# Designing a minibinder against cytochrome C554

The target is cytochrome C554 from Alphaproteobacteria: MTFKNFLIAGIVGATMIASSSALRADEAAEKAAEARQSVMQLYAFNLGLLGGMAKGAVEYDAESAQAAATNLHTLASMNQMTMWIPGSGLDVLGDETDALPAIWEADSKVMDHAQELVDATAAIETAAGAGIEELRGAMQPVGKACGGCHELYRQKD

The starting minibinder is: MSKKEEKLEALDRIEKAAEEFYKSDDSEEATKEILKAIDDFKNVVAGENDEETDEFLDDIKETFKKPDIDTFDSYFALGKMEDFVEEARKSQ

In silico complex, binder last:
């Protein structure tokens, strides 16, 4: 076996190893993105119920409003670090996520928006079961926190 | 009044229209006020030639014009718009 043939086999082997490592890293990033998308779906469900009540599309019910608001605050208060690992943005995953790489930059304001959402959901948790007018008033800070982050850190369709 | 003051007043009208949207169960009338407030602001800043801001505001307007807009979409668009107003005031 010539030295030339050994080098060709080595190059192929290294390519296969590198490809396997990239696929595994890509898989971990995909699972993180899937997990945070599931969290976003839970936000959307509970916020949609509260918004439907606030706008009269769904009849206001204090117990249901309280439960939805408590769910929003619980979700906002979770430690989400393992779902936002570096390398899980659209620059790596493409169409599998809308998360912009700016989220992970040193000047990112994503944590400021996360704290804004924690504060807004704490307020709506107090207000939602108190009456329709209290619910309506507390929707605004929640909407602002959600929209502000998505404008800066989510790819537009 | 000065152009800076006109711009700040137009931002105030956008913010007020957003606040009334949250408080109102009449989404059609509140939407009209939002669209008007955005158009007033665009007229005030027309000479600035800020394509990014124009595109952003046009996207907000198109969201509110959708016949099938739901509450979730409207609240998200309002949130984007309110954050824009806050940042625009800081730059004045």
């Amino acid at each position: 076996m010539t030295f030339k043939n050994f080098l060709i086999a080595g190059i192929v082997g290294a390519t296969m190893i590198a490809s396997s490592s990239a696929l595994r890293a890509d898989e971990a990033a995909e699972k993180a993105a899937e997990a945070r998308q599931s969290v976003m779906q839970l936000y959307a469900f509970n916020l949609g119920l509260l918004g439907g009540m606030a706008k009269g599309a769904v009849e206001y019910d204090a117990e249901s409003a309280q439960a939805a608001a408590t769910n929003l605050h619980t979700l906002a208060s979770m430690n989400q670090m393992t779902m936002w690992i570096p390398g899980s943005g659209l620059d790596v995953l493409g169409d599998e996520t809308d998360a912009l790489p700016a989220i992970w930059e040193a000047d990112s304001k994503v944590m400021d928006h996360a704290q804004e959402l924690v504060d807004a959901t704490a307020a709506i948790e107090t207000a939602a079961g108190a009456g329709i007018e209290e619910l309506r008033g507390a929707m605004q800070p929640v909407g602002k926190a959600c929209g502000g982050c998505h404008e800066l850190y989510r790819q537009k369709d | 009044m000065s152009k800076k003051e006109e711009k700040l007043e137009a931002l105030d009208r956008i913010e007020k229209a957003a606040e009334e949207f949250y408080k109102s169960d009449d989404s059609e009338e509140a939407t009209k006020e939002i669209l008007k407030a955005i158009d007033d602001f665009k007229n005030v800043v027309a000479g600035e030639n800020d394509e990014e801001t124009d595109e952003f505001l046009d996207d907000i307007k198109e969201t509110f014009k959708k016949p099938d807009i739901d509450t979730f979409d409207s609240y998200f668009a309002l949130g984007k718009m309110e954050d824009f107003v806050e940042e625009a005031r800081k730059s004045q």

All structures and outcomes here are computed, with each replacement's effect inferred from a predicted complex rather than measured.

## Mutant 1

The binder's loop residue Ser24 makes a backbone hydrogen bond to target Lys55, while Glu82, in helix 4, hydrogen-bonds to target Gln140 and rests against it and Lys144. How does p.Ser24Glu + p.Glu82His compare with the parent, here the starting design?

It is predicted to bind far more weakly, and the parent stays. No reliable bound arrangement emerges, so new contacts cannot be described. Removing an acid beside target Lys144 may matter, but either replacement could be responsible.

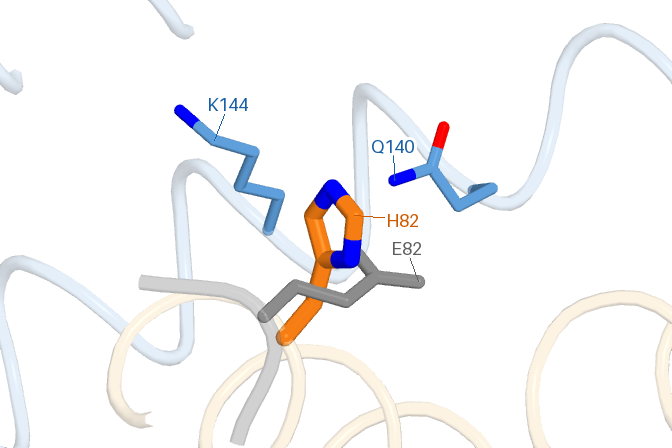
The p.Glu82His replacement beside target Gln140 and Lys144, with the old side chain gray, the new one orange and target residues blue. Throughout, dashed lines are the polar contacts of just the one model drawn; the discussion ignores those that don't recur across predictions.

## Mutant 2

Binder Asp25, in a loop, forms a salt bridge with target Arg136, and Lys80, in helix 4, lies against target Gly147 and Glu151. What does p.Asp25Thr + p.Lys80Ala do?

The pair is predicted to be advantageous, making this the new parent. Thr25 meets target Lys55, Ala80 still touches Glu151, and binder Phe76 gains contacts with target Leu47 and Gly147. A shorter residue at 80 may let helix 4 settle closer, though the two replacements share the result.

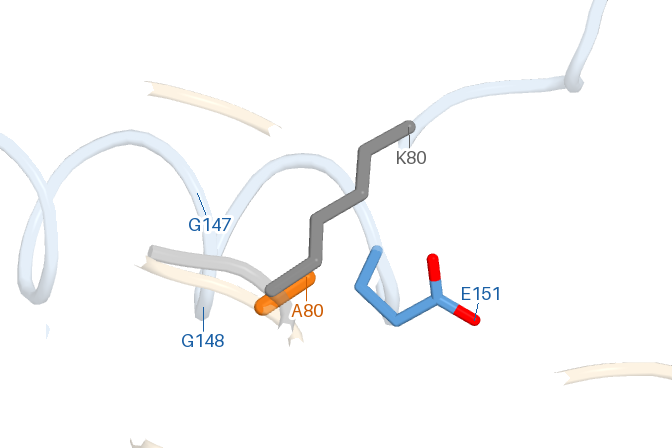
The p.Lys80Ala replacement beside target Gly147, Gly148 and Glu151.

## Mutant 3

In helix 4, binder Asp83 forms a salt bridge with target Lys144 and touches Gly148. What follows from p.Asp83Leu?

The mutant is predicted to bind more weakly and is set aside. Leu83 contacts target Gly148 and Leu152, but the salt bridge disappears and binder Phe76 loses target Leu47. The added hydrophobic contact apparently cannot repay the lost charge pair.

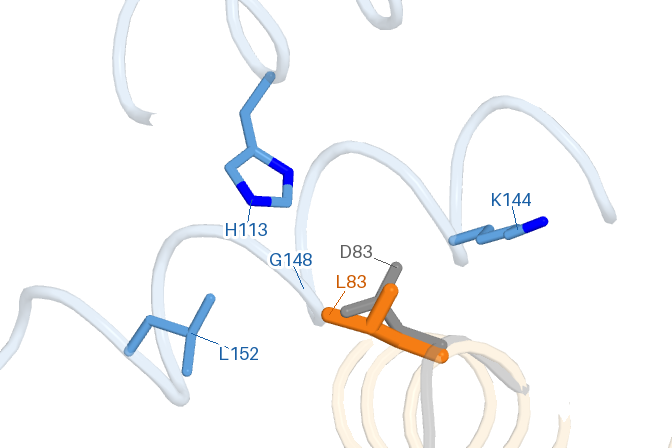
The p.Asp83Leu replacement among target His113, Lys144, Gly148 and Leu152.

## Mutant 4

Binder Phe72, also in helix 4, sits on target Ala44 and Leu47, while Ala80 touches target Glu151. How does p.Phe72Tyr + p.Ala80Val fare?

This combination is predicted to be damaging, so the parent remains. Tyr72 keeps the same partners and Val80 adds target Gly147. However, binder Phe76 loses target Leu47, and binder Glu82 and Asp83 lose their contact and salt bridge, respectively, with target Lys144. Added bulk at either site may displace the helix.

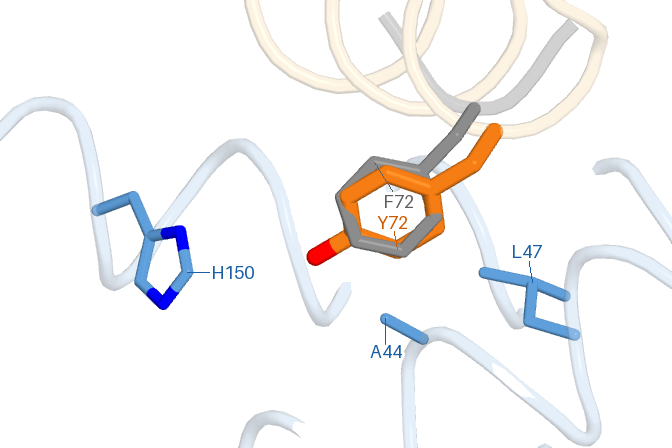
The p.Phe72Tyr replacement near target Ala44, Leu47 and His150.

## Mutant 5

Binder Glu52, in helix 3, makes no lasting contact with the target. What is the effect of p.Glu52Lys?

The mutant is predicted to bind more tightly and becomes the parent. Lys52 makes no lasting contact either, so contacts do not explain the gain. An effect on overall charge or on the binder's own fold is possible.

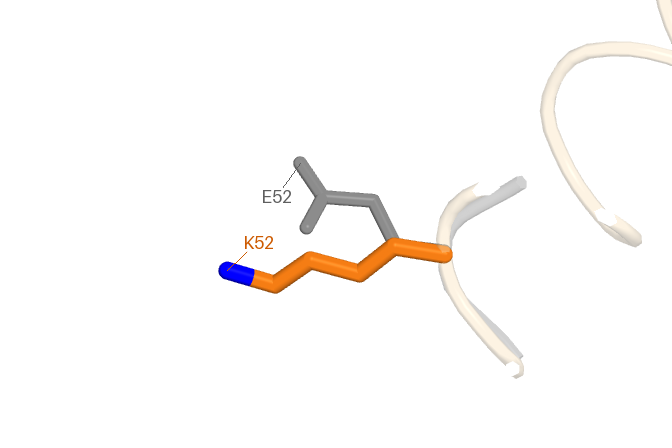
The p.Glu52Lys replacement, with no target residue close enough to draw.

## Mutant 6

Binder Ser27, in helix 2, only grazes target Lys55, and Phe72 rests on target Ala44 and Leu47. What happens with p.Ser27Leu + p.Phe72Tyr?

Predicted binding is much weaker, and neither replacement is kept. Leu27 presses against Lys55, Tyr72 retains both partners, and binder Tyr75 gains target Gly51. These contacts do not account for the decline. Tyr72 appears in two weaker mutants, but never alone.

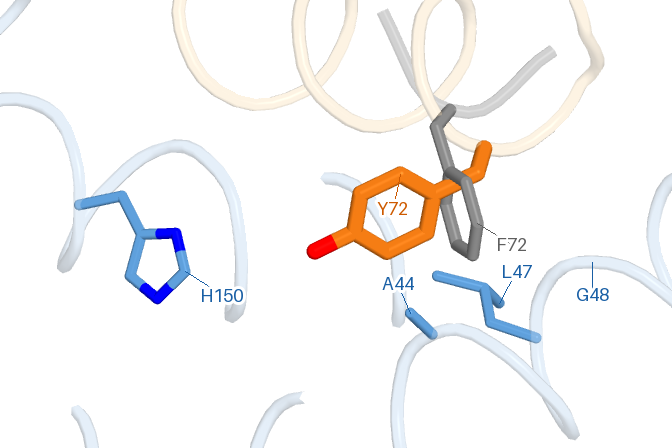
The p.Phe72Tyr replacement near target Ala44, Leu47, Gly48 and His150.

## Mutant 7

Binder Glu19, in helix 1, brushes target Gln140, while Ala80 lies against target Glu151. How does p.Glu19Ala + p.Ala80Gly compare with the parent?

It is predicted to be strongly damaging and is dropped. Ala19 still brushes Gln140, whereas Gly80 only skims target Gly147, Gly148 and Glu151. Glycine gives up a packing methyl group and tends to destabilize helices, a plausible cost, although Ala19 may contribute too.

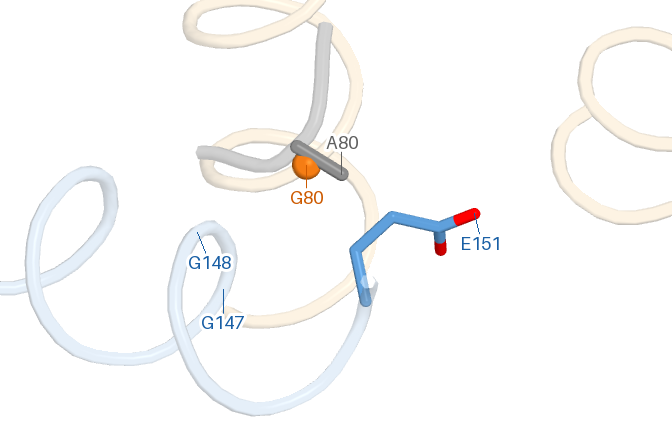
The p.Ala80Gly replacement facing target Gly147, Gly148 and Glu151.

## Mutant 8

Binder Phe72 covers target Ala44 and Leu47, and Glu86, in helix 4, forms a salt bridge with target Lys144. What comes of p.Phe72Asn + p.Glu86Asp?

The mutant is predicted to bind more tightly and takes over as parent. Asn72 hydrogen-bonds to the backbone of target Ala44 and Gly48 while still touching Leu47, and Asp86 preserves the salt bridge. Binder Tyr75 gains target Gly51, while Phe76 loses target Gly147. Small target residues leave backbone accessible, which may suit an amide, though Asp86 could also help.

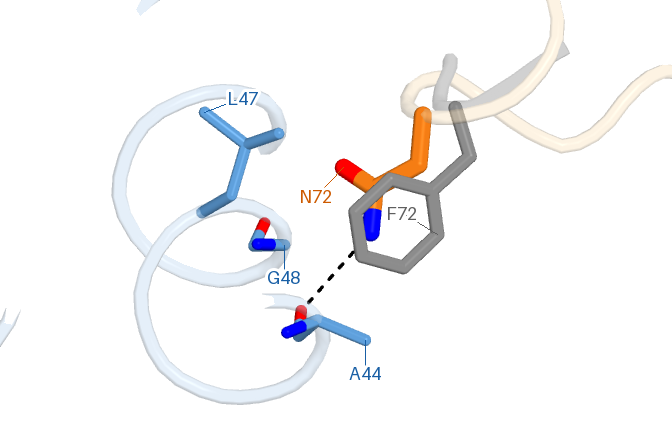
The p.Phe72Asn replacement beside target Ala44, Leu47 and Gly48.

## Mutant 9

Binder Asn72 now bonds to the backbone of target Ala44 and Gly48, and Phe76, in helix 4, contacts target Leu47, Cys146 and His150. What does p.Asn72Phe + p.Phe76Leu do?

It is predicted to bind far more weakly, leaving the parent in place. Phe72 rests on Ala44 and Leu47 without the hydrogen bonds, and Leu76 keeps Cys146 and His150 but misses Leu47. Both losses probably matter, in unknown proportions.

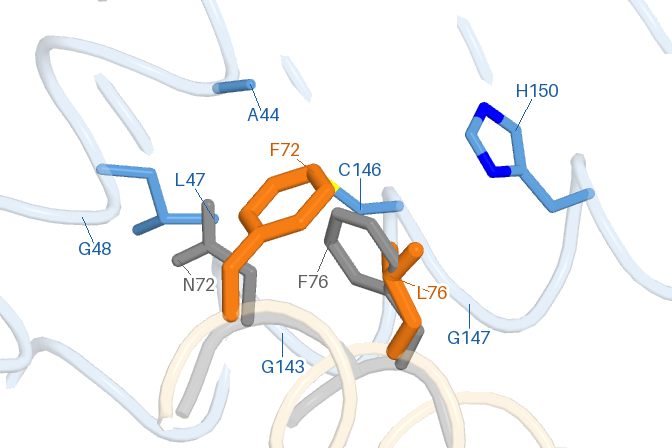
The p.Phe76Leu and p.Asn72Phe replacements near target Ala44, Leu47, Gly48, Cys146 and His150.

## Mutant 10

Binder Phe56, in helix 3, leans on target Glu151, while Phe76 spans target Leu47, Cys146 and His150. How does p.Phe56Ala + p.Phe76Trp fare?

The pair is predicted to be highly damaging and is discarded. Ala56 hardly reaches Glu151, and Trp76 contacts target His150 and Arg154, leaving Leu47 and Cys146. Binder Asp59 touches target Lys156 but also approaches the like-charged Glu151. Tryptophan may be too large for the site, and alanine too small to replace the ring at 56.

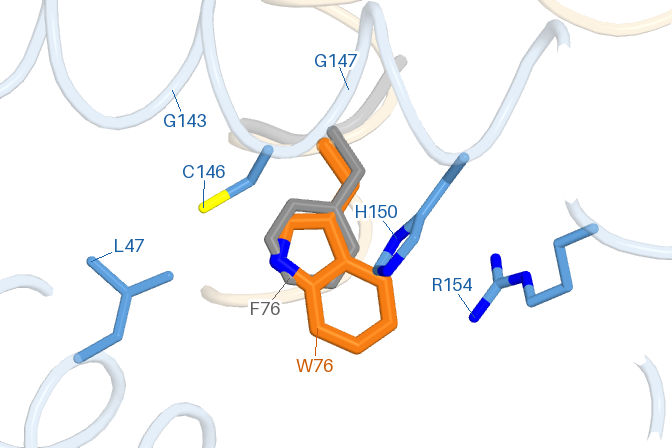
The p.Phe76Trp replacement near target Leu47, Cys146, His150 and Arg154.

## Mutant 11

Binder Gly79, in helix 4, lightly touches target Gly143, Lys144, Gly147 and Gly148. Binder Asp83 pairs with target Lys144 and lies near the like-charged Glu116. What results from p.Gly79Asp + p.Asp83Leu?

Binding is predicted to be much weaker, and the parent is retained. The complex is too uncertain to assign contacts. Leu83 was already unfavorable alone, and Asp79 probably forces a charged side chain into a very narrow space.

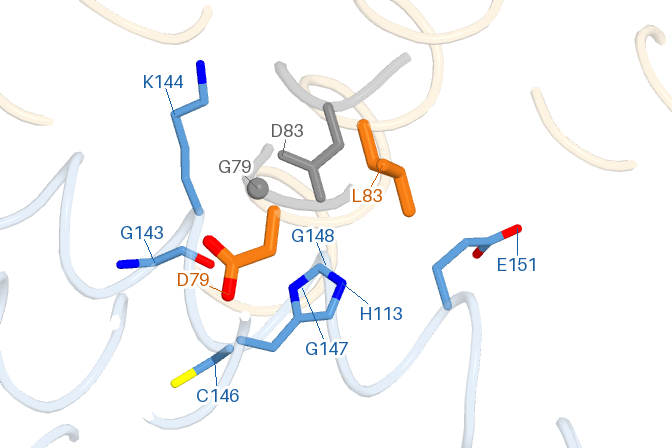
The p.Gly79Asp and p.Asp83Leu replacements near target Gly143, Lys144, Gly147 and Gly148.

## Mutant 12

Binder Tyr75, in helix 4, lies on target Gly51 and Met139, and Asp83 forms its salt bridge with target Lys144. What is the effect of p.Tyr75Leu + p.Asp83Phe?

The mutant is predicted to bind far more weakly and is not carried forward. Leu75 contacts target Leu47, Met139 and Gly143, while Phe83 meets target His113, Gly148 and Leu152. Binder Ala80 shifts from target Glu151 to Gly147. Hydrophobic contacts again seem a poor exchange for the salt bridge, though losing the ring over Gly51 may also count.

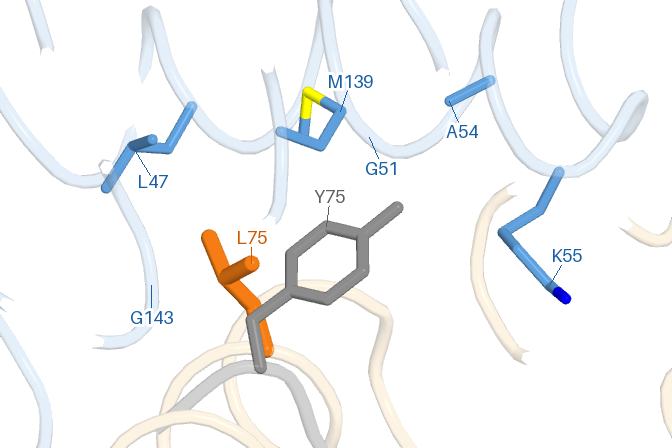
The p.Tyr75Leu replacement among target Leu47, Gly51, Met139 and Gly143.

## Mutant 13

In helix 1, binder Glu19 grazes target Gln140, and Tyr22 sits against target Met139 and Gln140. How does p.Glu19Arg + p.Tyr22Trp compare with the parent?

These replacements are predicted to be severely damaging, so the parent stands. Arg19 has no persistent partner, while Trp22 keeps both contacts and adds target Gly143. The contacts offer no clear explanation, though crowding or repulsion from target Arg136 and Lys144 is conceivable.

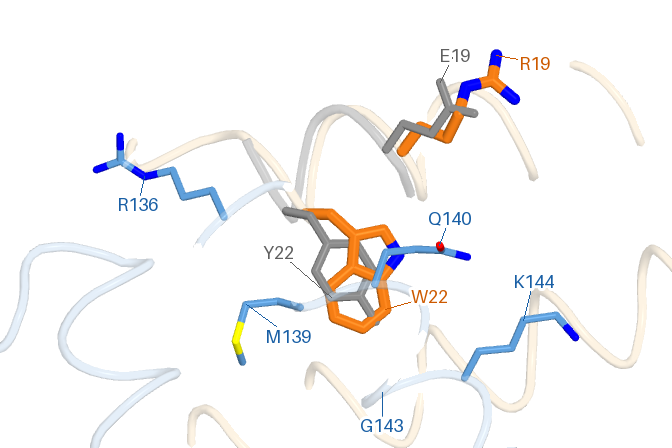
The p.Tyr22Trp and p.Glu19Arg replacements near target Arg136, Met139, Gln140, Gly143 and Lys144.

## Mutant 14

Binder Glu19 skims target Gln140, and Ser24 makes a backbone hydrogen bond to target Lys55. What happens with p.Glu19Ala + p.Ser24Phe?

The mutant is predicted to bind much more weakly and is set aside. Ala19 still skims Gln140, but Phe24 has no stable target contact. A larger residue may reshape the loop and break the hydrogen bond, which would also fit Glu24. However, every mutant altering Glu19 fares poorly too, so the cause remains uncertain.

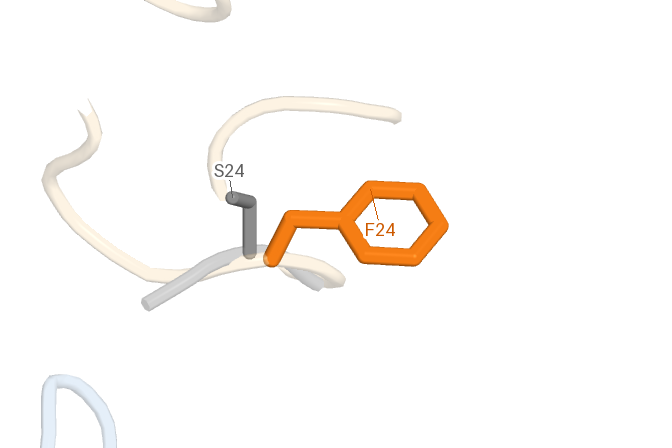
The p.Ser24Phe replacement, with no target residue close enough to draw.

## Mutant 15

Binder Gly79 faces target Gly143, Lys144, Gly147 and Gly148, touching them only lightly. What does p.Gly79Ala do?

It is predicted to be strongly damaging, and the parent is kept. Ala79 presses on Gly147, while binder Phe56 and Ala80 lose target Glu151 and binder Glu82 loses target Lys144. Even one methyl group appears to wedge the helices apart, consistent with the result for Asp79.

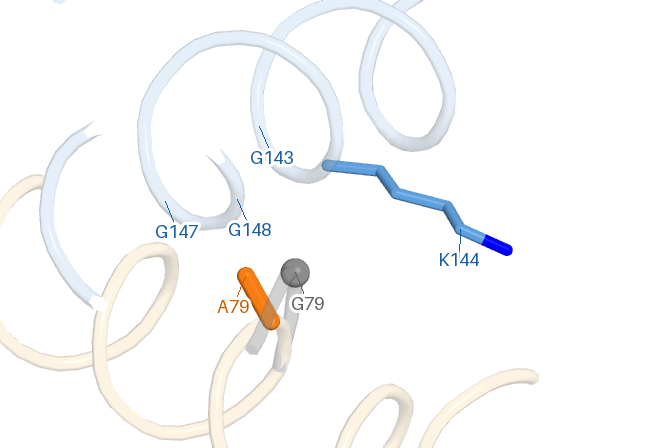
The p.Gly79Ala replacement facing target Gly143, Lys144, Gly147 and Gly148.

## Mutant 16

Binder Phe56 touches target Glu151, and Phe76 contacts target Leu47, Cys146 and His150. How does p.Phe56His + p.Phe76Tyr fare?

Predicted binding is far weaker, and the parent remains. His56 adds a hydrogen bond to Glu151, and Tyr76 keeps all three partners. Binder Asp70 gains target Lys55, while binder Thr71 loses target Gly51. Burying more polar groups may be costly, but the contacts alone do not explain so large a decline.

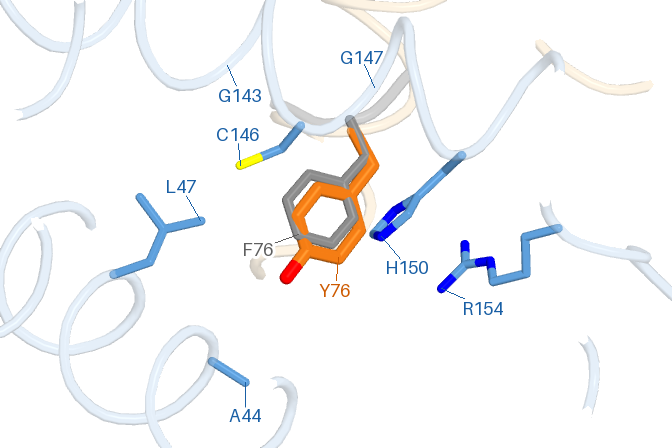
The p.Phe76Tyr replacement near target Leu47, Cys146 and His150.

## What the target wants from a binder

Mutant 8 is the best design overall and is predicted, with a confidently modelled interface, to bind far more tightly than the start. It carries p.Asp25Thr + p.Glu52Lys + p.Phe72Asn + p.Lys80Ala + p.Glu86Asp.

Its sequence is: MSKKEEKLEALDRIEKAAEEFYKSTDSEEATKEILKAIDDFKNVVAGENDEKTDEFLDDIKETFKKPDIDTNDSYFALGAMEDFVDEARKSQ

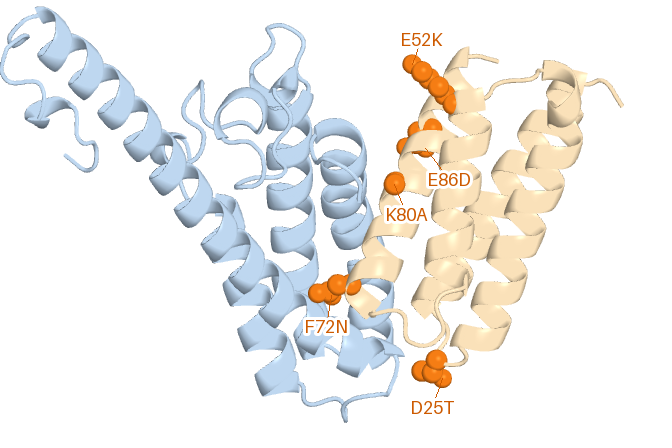
The final complex, with the target pale blue, the binder pale orange and side chains differing from the start as orange spheres.

The predictions favor a binder whose helix 4 lies close against the target's glycine-rich helices. That calls for glycine at binder position 79 and probably alanine at 80. Nearby, the favored design has Asn72 bonding to the backbone of target Ala44 and Gly48, Tyr75 over target Gly51 and Met139, and Phe76 against target Leu47, Cys146 and His150.

Acidic binder residues at 82, 83 and 86 suit target Lys144, with the clearest evidence for Asp83. At the edges, binder Phe21, Ser24 and Thr25 engage target Lys55, Tyr22 meets target Met139 and Gln140, and Phe56 covers target Glu151. Binder Lys52 is favored without any lasting contact.

The predictions argue most directly against a side chain at binder position 79 or a hydrophobic one at 83. Larger residues at 22 and 24, tyrosine at 72, and departures from Glu19, Phe56, Tyr75 or Phe76 also look unfavorable, although these appear only in paired replacements.